# Edits to an antibody Fv against a Bacillota AAA-ATPase-like domain-containing protein

The target was an AAA-ATPase-like domain-containing protein from Bacillota.

Target sequence: MSRRLPAHGVLAEFFDVTKDSRDIFKDTAIMQTEYARDINSYPTIFLSFADAKGDKDNIVMQMKLQLLKEYKKNEQVLEHIDRFEKPGFDLVMDGMSHLQDGSLQAVVNAISFLMTKCHQYYGKRVMLFIDE

Starting Fv, numbered sequentially along each chain: VH: QVQLVQSGAEVKKPGASVKVSCKASGYTFTYFLMHWVRQAPGQGLEWMGRIKPSDGDTKYAPRLQDRVTMTRDTSTSTVYMELSSLRSEDTAVYYCARGANVGIAYWGQGTTVTVSS VL: DVVMTQSPLSLPVTLGQPASISCKSSQSDENGYLELVLNWFQQRPGQSPRRLIYWASKRDSGVPDRFSGSGSGTDFTLKISRVEAEDVGVYYCMQSLQLPYTFGQGTRLEIK

Here is the predicted structure of the unmutated complex.
């Protein structure tokens, strides 16, 4: 009955629509399940707190850096921002680039914006993976 | 269209102060940070600091923090940079620049400040 | 302070030929964060700086496709595939990972 579940990073890689990871997973147990058809089929956001140590400002900085990586991963989605959305996008990007201000609100705004845009672009809800 | 229009050139003596303005238009002023960057004649670019227009929060380069003050007036969409105890090495072009997709974009035209005795 | 070191500092190029500018960070980047905040700027004679590249490799709006950026870790490169007369100026890299934000020394591109 007990089987080892993959770490959140491995699950995020499996589902991530921006990847082509079939070679990585071809011999794994998940490829023998009904979920095999869902490989690389969902927009994903992966956040890890494993290395987020220190005071609040350092934790916020690490979250902003991880979100910037997610934004770069999804640049094709972000190229389809219309002119009415551009000011909001610029605000989100500026908030994330201010790594030392300790702004959790900038982090929340960045997650919400990316989830919304990915959902609109792919027509599927975003899988959010949080790893400790 | 994003525009940043700065105040005119200044000539100052050592020990004086200068206050440069930067009027923003073409976007929602309080949504983006405003940076100040200076360039001495024939030299490269030096980041001086930035202000968050929504609440006035500032961060300054450590080298300048005892002499620089940045303020804003949201009713006029204007940011100010004041540099005190001027020295000849403060002779430079001073730029305001708006934050963007990461880092800095949309630069003002620059304000020349000349410090001479 | 993080030092961004550019090379060369002076770059004479024949029209129509490629140009390449290096930018190196003094600080290690084991997590790969620097490329996310690495910008390139162009400053034409007598003008304000203009952003060319963000995220180390993404061209800003209106930037000709002869400009490209690449790199990761601590080493980054700006390339111009075919230099035109309007490309004369000084080019700067900038990091916004740590305060204070810092620029490279600049690379002066000239037509020889």
């Amino acid at each position: 009955m007990s089987r080892r579940l993959p770490a959140h990073g491995v699950l995020a890689e499996f589902f991530d629509v921006t990847k082509d990871s079939r070679d990585i997973f071809k011999d794994t147990a998940i490829m023998q399940t009904e979920y095999a058809r869902d490989i690389n089929s969902y927009p994903t956001i992966f956040l890890s707190f494993a290395d987020a140590k220190g005071d609040k400002d350092n934790i916020v900085m690490q979250m902003k850096l991880q979100l910037l990586k997610e934004y770069k991963k999804n640049e094709q989605v972000l190229e389809h921002i219309d002119r009415f959305e551009k000011p909001g996008f610029d605000l989100v990007m500026d908030g994330m680039s201010h790594l030392q201000d300790g702004s959790l609100q900038a982090v929340v705004n960045a997650i919400s914006f990316l989830m919304t845009k990915c959902h609109q672009y792919y027509g599927k809800r975003v899988m959010l993976f949080i790893d400790e | 269209q994003v525009q940043l229009v700065q105040s005119g050139a200044e000539v100052k003596k050592p020990g004086a102060s200068v206050k440069v303005s930067c009027k923003a238009s073409g976007y929602t002023f309080t949504y983006f940070l405003m940076h100040w960057v200076r360039q001495a004649p024939g030299q490269g670019l030096e980041w001086m600091g930035r202000i968050k227009p929504s609440d006035g929060d500032t961060k300054y380069a450590p080298r300048l923090q005892d002499r620089v003050t940045m303020t804003r007036d949201t009713s006029t969409s204007t940011v100010y940079m004041e540099l005190s105890s001027l020295r000849s090495e403060d002779t430079a072009v001073y730029y305001c620049a708006r934050g963007a997709n990461v880092g800095i974009a949309y630069w003002g035209q620059g304000t020349t400040v000349t410090v001479s005795s | 302070d993080v030092v961004m070191t550019q090379s060369p500092l002076s770059l004479p190029v024949t029209l129509g030929q490629p140009a390449s500018i290096s930018c190196k960070s003094s600080q290690s980047d084991e997590n790969g964060y620097l490329e996310l905040v690495l910008n390139w700027f162009q400053q034409r004679p007598g003008q304000s700086p203009r952003r060319l590249i963000y995220w180390a490799s993404k061209r800003d709006s209106g930037v000709p496709d002869r400009f490209s950026g690449s790199g990761s870790g601590t080493d980054f490169t700006l390339k111009i595939s075919r230099v035109e007369a309007e490309d004369v100026g000084v080019y700067y890299c900038m990091q916004s990972l740590q305060l204070p934000y810092t620029f490279g020394q600049g690379t002066r591109l000239e037509i020889k």

All structures and binding effects described here are computed predictions that would need testing in the laboratory.

## Light-chain S57Q

Light-chain S57Q left predicted binding essentially unchanged, so the starting design remained the reference. Both serine and glutamine at this CDR-L2 position only grazed target K72, and the longer side chain found no new partner. A backbone hydrogen bond between light-chain W55 and target K72 was lost without evident cost.

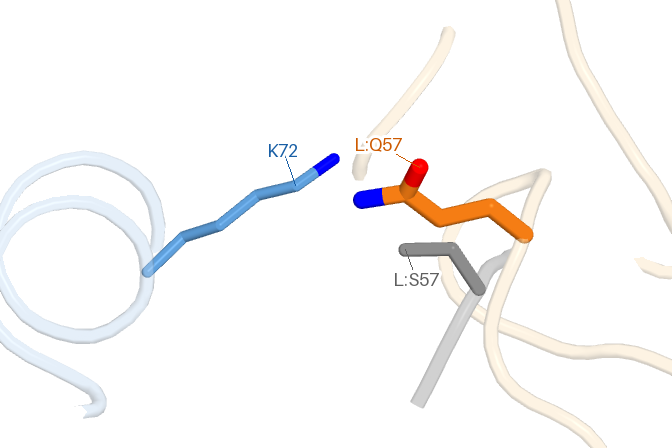
Light-chain S57Q beside target K72, with the old side chain in gray, the new one in orange and the target in blue. Each close-up shows one of several predicted models, with close polar atoms joined by dashes; the text counts only contacts that most of the models share.

## Light-chain L36M

Predicted binding was weaker with light-chain L36M, and the edit was dropped. In the reference, this CDR-L1 leucine lay against target L68, K69 and K72 on one helix. The methionine design could not be placed reliably on the target. Methionine is also hydrophobic, but its longer, more flexible chain may have fitted that surface less well.

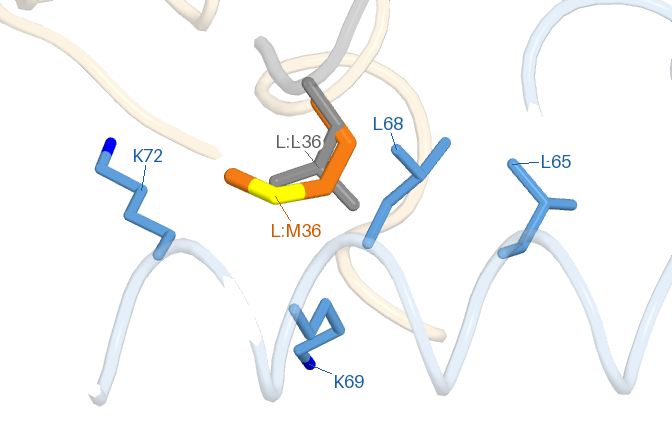
Light-chain L36M with target L65, L68, K69 and K72.

## Light-chain Y101E

Light-chain Y101E, in CDR-L3, weakened predicted binding and was not kept. The tyrosine had only brushed target S97, and the new design had no dependable bound structure, so the contacts did not explain the loss. The ring may have supported neighboring loops in a way that a charged glutamate could not.

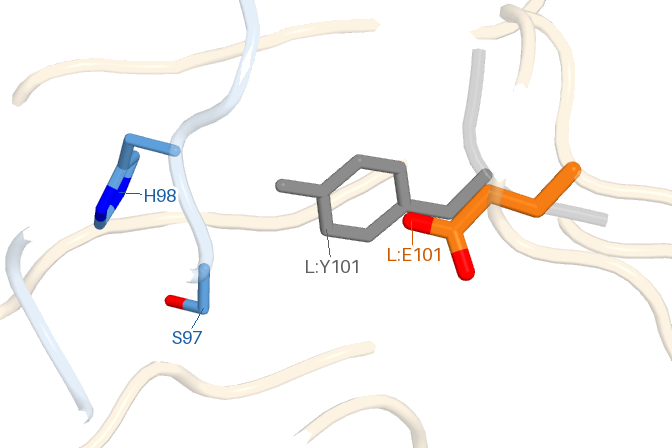
Light-chain Y101E near target S97 and H98.

## Light-chain Y33K

With light-chain Y33K, predicted binding was about the same, and the reference stood. The CDR-L1 tyrosine had hydrogen-bonded to target Q62 and rested on target L65 and K69, whereas lysine kept only the L65 contact. Elsewhere, light-chain L36 reached target L65, and light-chain L97 gained a backbone hydrogen bond with target Q100. These gains may have offset the losses.

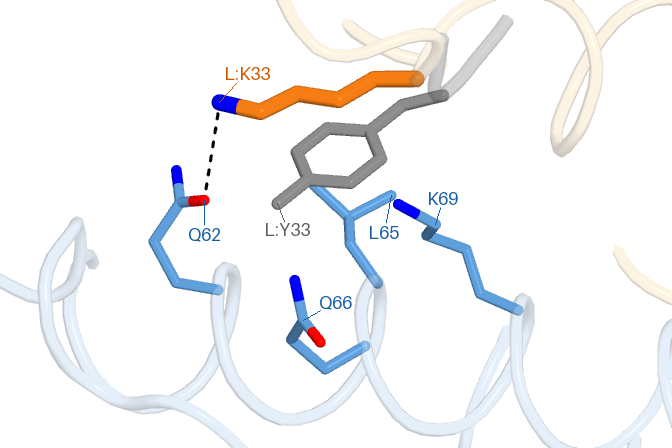
Light-chain Y33K with target Q62, L65, Q66 and K69.

## Light-chain L36A

The light-chain L36A design had weaker predicted binding and was set aside. No reliable binding arrangement emerged. Alanine's single methyl group was probably too short to replace leucine against target L68 and the aliphatic stems of target K69 and K72. Together with the methionine result, this suggested that both size and shape mattered here.

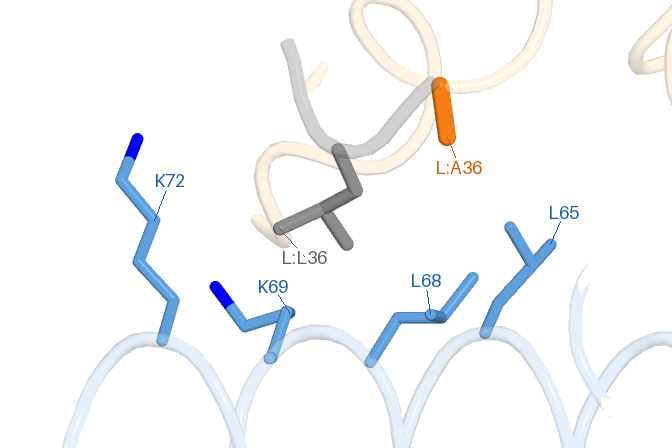
Light-chain L36A with target L65, L68, K69 and K72.

## Heavy-chain N101D

Heavy-chain N101D made predicted binding weaker, leaving the reference unchanged. The CDR-H3 asparagine had sat against target M93, while the aspartate's contacts could not be assigned with confidence. The edit kept nearly the same shape but added a negative charge, so repulsion from nearby target D90 and D94 was a plausible cause.

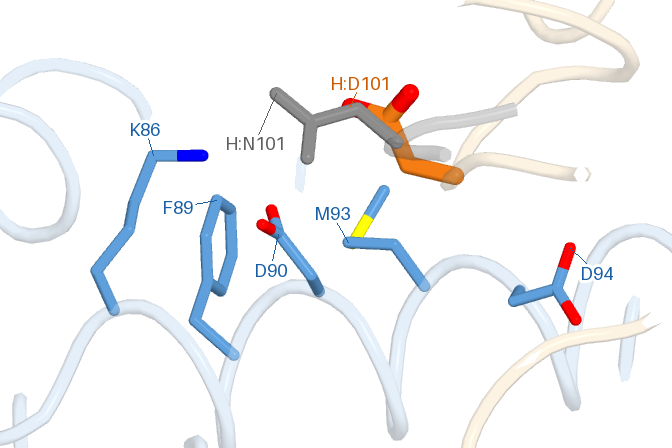
Heavy-chain N101D, overlaid on the reference pose, with target K86, F89, D90, M93 and D94.

## Heavy-chain F32Y and V102L with light-chain L36H and Y101S

Combining heavy-chain F32Y and V102L with light-chain L36H and Y101S gave weaker predicted binding, and none was retained. In the reference, heavy-chain F32 lay against target D90 and D94, and heavy-chain V102 against target L68 and S97. Light-chain L36 covered target L68, K69 and K72, while light-chain Y101 skimmed target S97.

The design's position on the target was uncertain. A polar histidine may have suited the patch around target L68 poorly, but the loss could not be traced to any one edit.

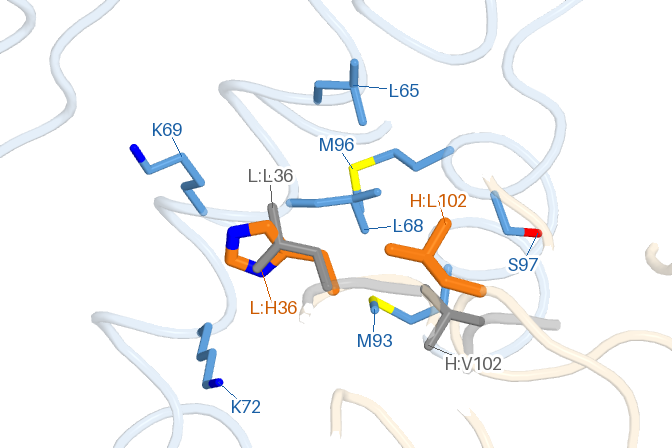
Heavy-chain V102L and light-chain L36H, overlaid on the reference pose, with target L65, L68, K69, K72, M93, M96 and S97.

## Heavy-chain G99N

Predicted binding was stronger with heavy-chain G99N, and this design became the reference. The CDR-H3 glycine had made only marginal contact with target D94, whereas asparagine hydrogen-bonded to both target D94 and S97. Its neutral amide can donate and accept hydrogen bonds, which likely suited this acidic, polar stretch of helix. Light-chain Y33 lost its contact with target K69 in the same model.

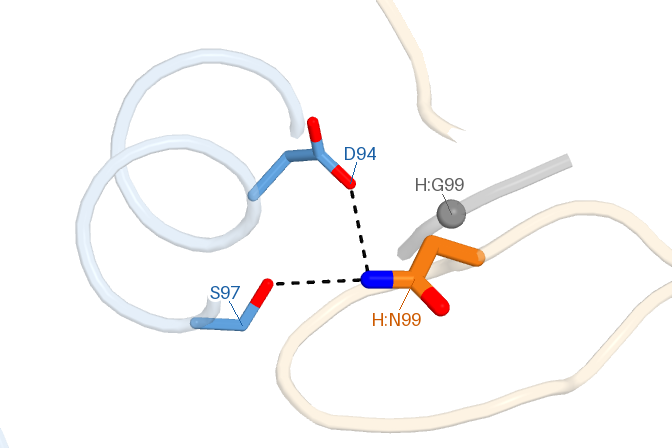
Heavy-chain G99N with target D94 and S97.

## Heavy-chain N101D on the G99N background

Applied to the new reference, heavy-chain N101D made predicted binding much weaker and was discarded. Here the asparagine had only light contact with target F89, D90, M93 and D94, and the aspartate design gave no trustworthy complex. Losing such slight contacts seemed unlikely to account for so large a drop, which again pointed to a negative charge close to two target aspartates.

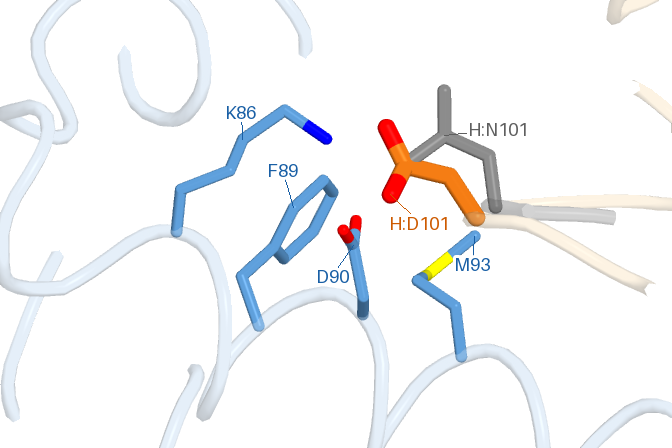
Heavy-chain N101D, overlaid on the reference pose, with target K86, F89, D90 and M93.

## Light-chain L36W

Light-chain L36W led to much weaker predicted binding and was not carried forward. Leucine had still covered target L68, K69 and K72, but with tryptophan the Fv found no well-defined placement. The large, rigid indole ring was probably too bulky for the space between CDR-L1 and the helix.

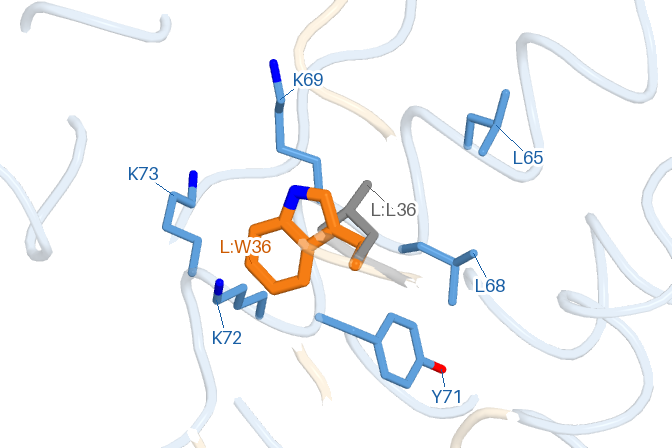
Light-chain L36W, overlaid on the reference pose, with target L65, L68, K69, Y71, K72 and K73.

## Heavy-chain L33N with light-chain Y33T, K58R and L97V

When heavy-chain L33N was joined by light-chain Y33T, K58R and L97V, predicted binding was much weaker, and the reference was kept. Heavy-chain L33, in CDR-H1, had made a backbone hydrogen bond with target D94 and leaned on target H98. Light-chain Y33 had hydrogen-bonded to target Q62 and, with light-chain L97, covered target L65. Light-chain K58 had formed a salt bridge with target E79.

The new contacts could not be modelled reliably. Three edits reduced hydrophobic surface at contact sites, which may have loosened the interface, although their separate effects were unknown.

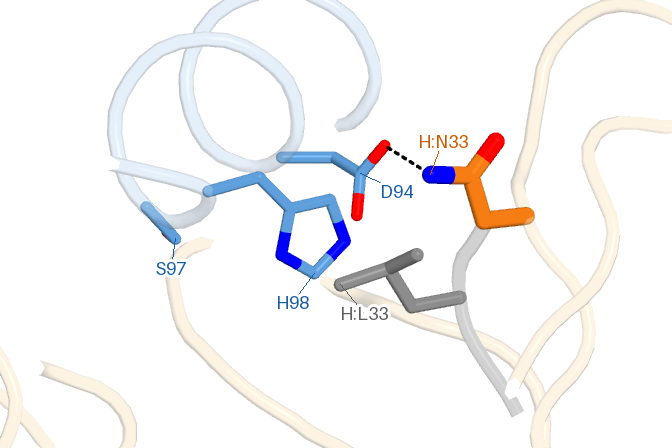
Heavy-chain L33N with target D94, S97 and H98.

## Light-chain L36V and L99I

Light-chain L36V and L99I together strengthened predicted binding, and both entered the reference. Valine kept the contacts with target L68 and K69 but not K72. In CDR-L3, isoleucine only grazed target Q100, against which leucine had rested. Light-chain Y33 moved its hydrogen bond from target Q62 to Q66 and settled against target Q66 and K69, while heavy-chain K52 lost a salt bridge with target D101.

A compact, branched valine may have let CDR-L1 sit better on the helix while retaining bulk that alanine lacked. Neither edit was tested alone, so the gain belonged to the pair.

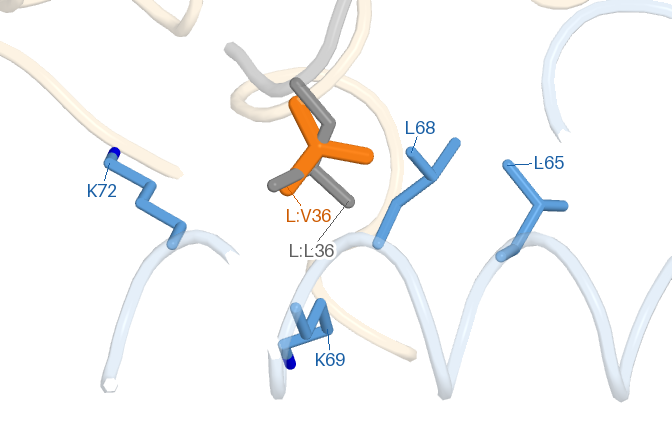
Light-chain L36V with target L65, L68, K69 and K72.

## Heavy-chain Y31D with light-chain E30D

Heavy-chain Y31D with light-chain E30D produced no clear change in predicted binding, and the reference stayed as it was. Heavy-chain D31, in CDR-H1, touched target L91 as the tyrosine had, suggesting that the ring was dispensable. Light-chain position 30 had no lasting target contact with either residue. Heavy-chain F32 gained contact with target L91 and heavy-chain K52 regained its salt bridge with target D101, but light-chain Y33 lost its hydrogen bond to target Q66.

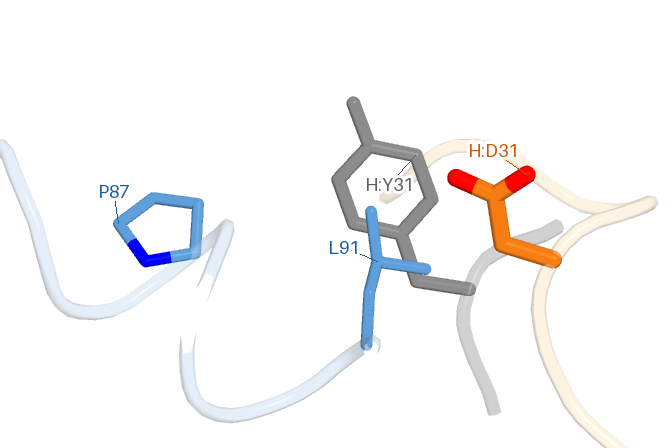
Heavy-chain Y31D with target P87 and L91.

## Heavy-chain Y31D, A100I and I104A with light-chain E30D

The design carrying heavy-chain Y31D, A100I and I104A with light-chain E30D showed stronger predicted binding, and all four edits were carried forward. Heavy-chain D31 kept the contact with target L91, and the other three positions had no persistent target contact before or after.

Contacts shifted around them instead. Heavy-chain F32 reached target L91, and heavy-chain V102 moved from target L68 to M93. Heavy-chain N101 gained a hydrogen bond to the backbone of target S97, while heavy-chain N99 lost its bond to that residue. Because the other two edits had been neutral as a pair, heavy-chain A100I, I104A or both probably contributed, perhaps by reshaping CDR-H3.

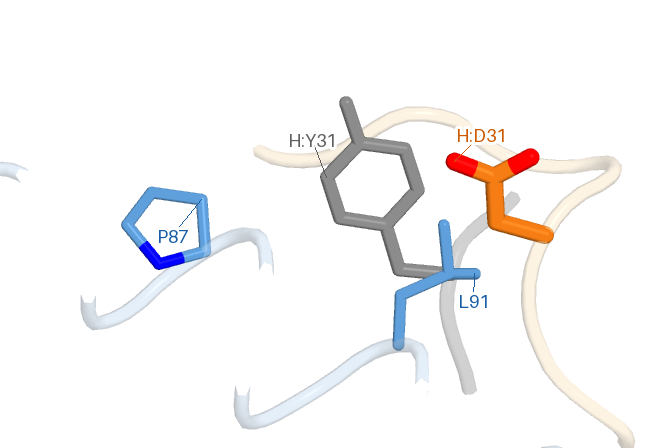
Heavy-chain Y31D beside target P87 and L91.

## Light-chain K58S

Light-chain K58S gave stronger predicted binding and was adopted. This CDR-L2 position exchanged a salt bridge with target E79 for a hydrogen bond to target E75. Light-chain W55 gained contact with target L78, and heavy-chain N101 lost its hydrogen bond to the backbone of target S97. Exposed salt bridges often contribute little, and the short serine may have allowed the loop and its tryptophan to approach the helix more closely.

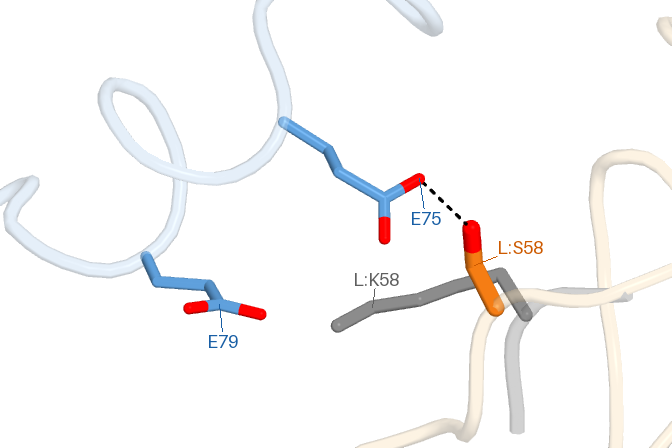
Light-chain K58S with target E75 and E79.

## The final design

The last reference was the best design overall. It carried heavy-chain Y31D, G99N, A100I and I104A with light-chain E30D, L36V, K58S and L99I. Its predicted binding was much stronger than that of the starting Fv, although confidence in the modelled interface was moderate.

Final sequence: VH: QVQLVQSGAEVKKPGASVKVSCKASGYTFTDFLMHWVRQAPGQGLEWMGRIKPSDGDTKYAPRLQDRVTMTRDTSTSTVYMELSSLRSEDTAVYYCARNINVGAAYWGQGTTVTVSS VL: DVVMTQSPLSLPVTLGQPASISCKSSQSDDNGYLEVVLNWFQQRPGQSPRRLIYWASSRDSGVPDRFSGSGSGTDFTLKISRVEAEDVGVYYCMQSLQIPYTFGQGTRLEIK

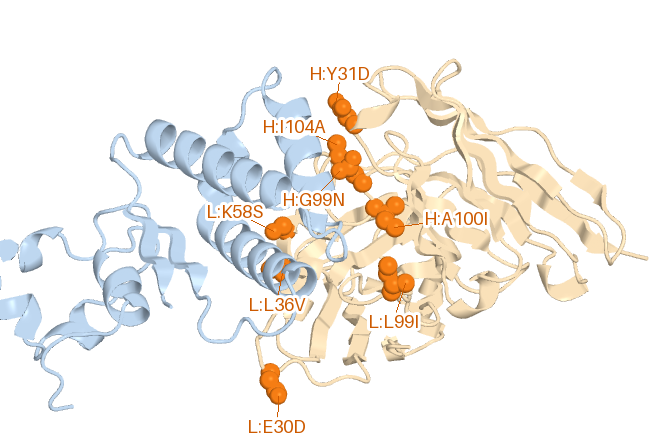
The final complex, with the target in pale blue, the binder in pale orange and side chains that differ from the start as orange spheres.

## What the predictions favored for this target

Along the target surface from L65 to L78, the predictions favored close hydrophobic packing bordered by polar contacts. Light-chain V36 covered target L68, K69 and K72 in the final model, flanked by light-chain Y33, W55 and L97, while light-chain E35 formed a salt bridge with target K72. Light-chain position 36 did best with a medium-sized, branched side chain, leucine or valine. At light-chain position 58, a small polar serine was preferred to lysine.

Along the target surface from D90 to D101, the predictions favored neutral amides at heavy-chain positions 99 and 101. In the final model, heavy-chain N99 hydrogen-bonded to the backbone of target D90, and heavy-chain N101 lay against target S97. Heavy-chain F32, L33 and V102 supplied packing, and the unedited heavy-chain R98 and K52 paired with target D90 and D101, respectively. CDR-H3 side chains without steady target contacts also appeared to matter, whereas heavy-chain position 31 and light-chain positions 30 and 57 tolerated the changes tried.

The predictions argued against a negative charge at position 101 of either chain, and against a very small, long and flexible, or bulky side chain at light-chain position 36.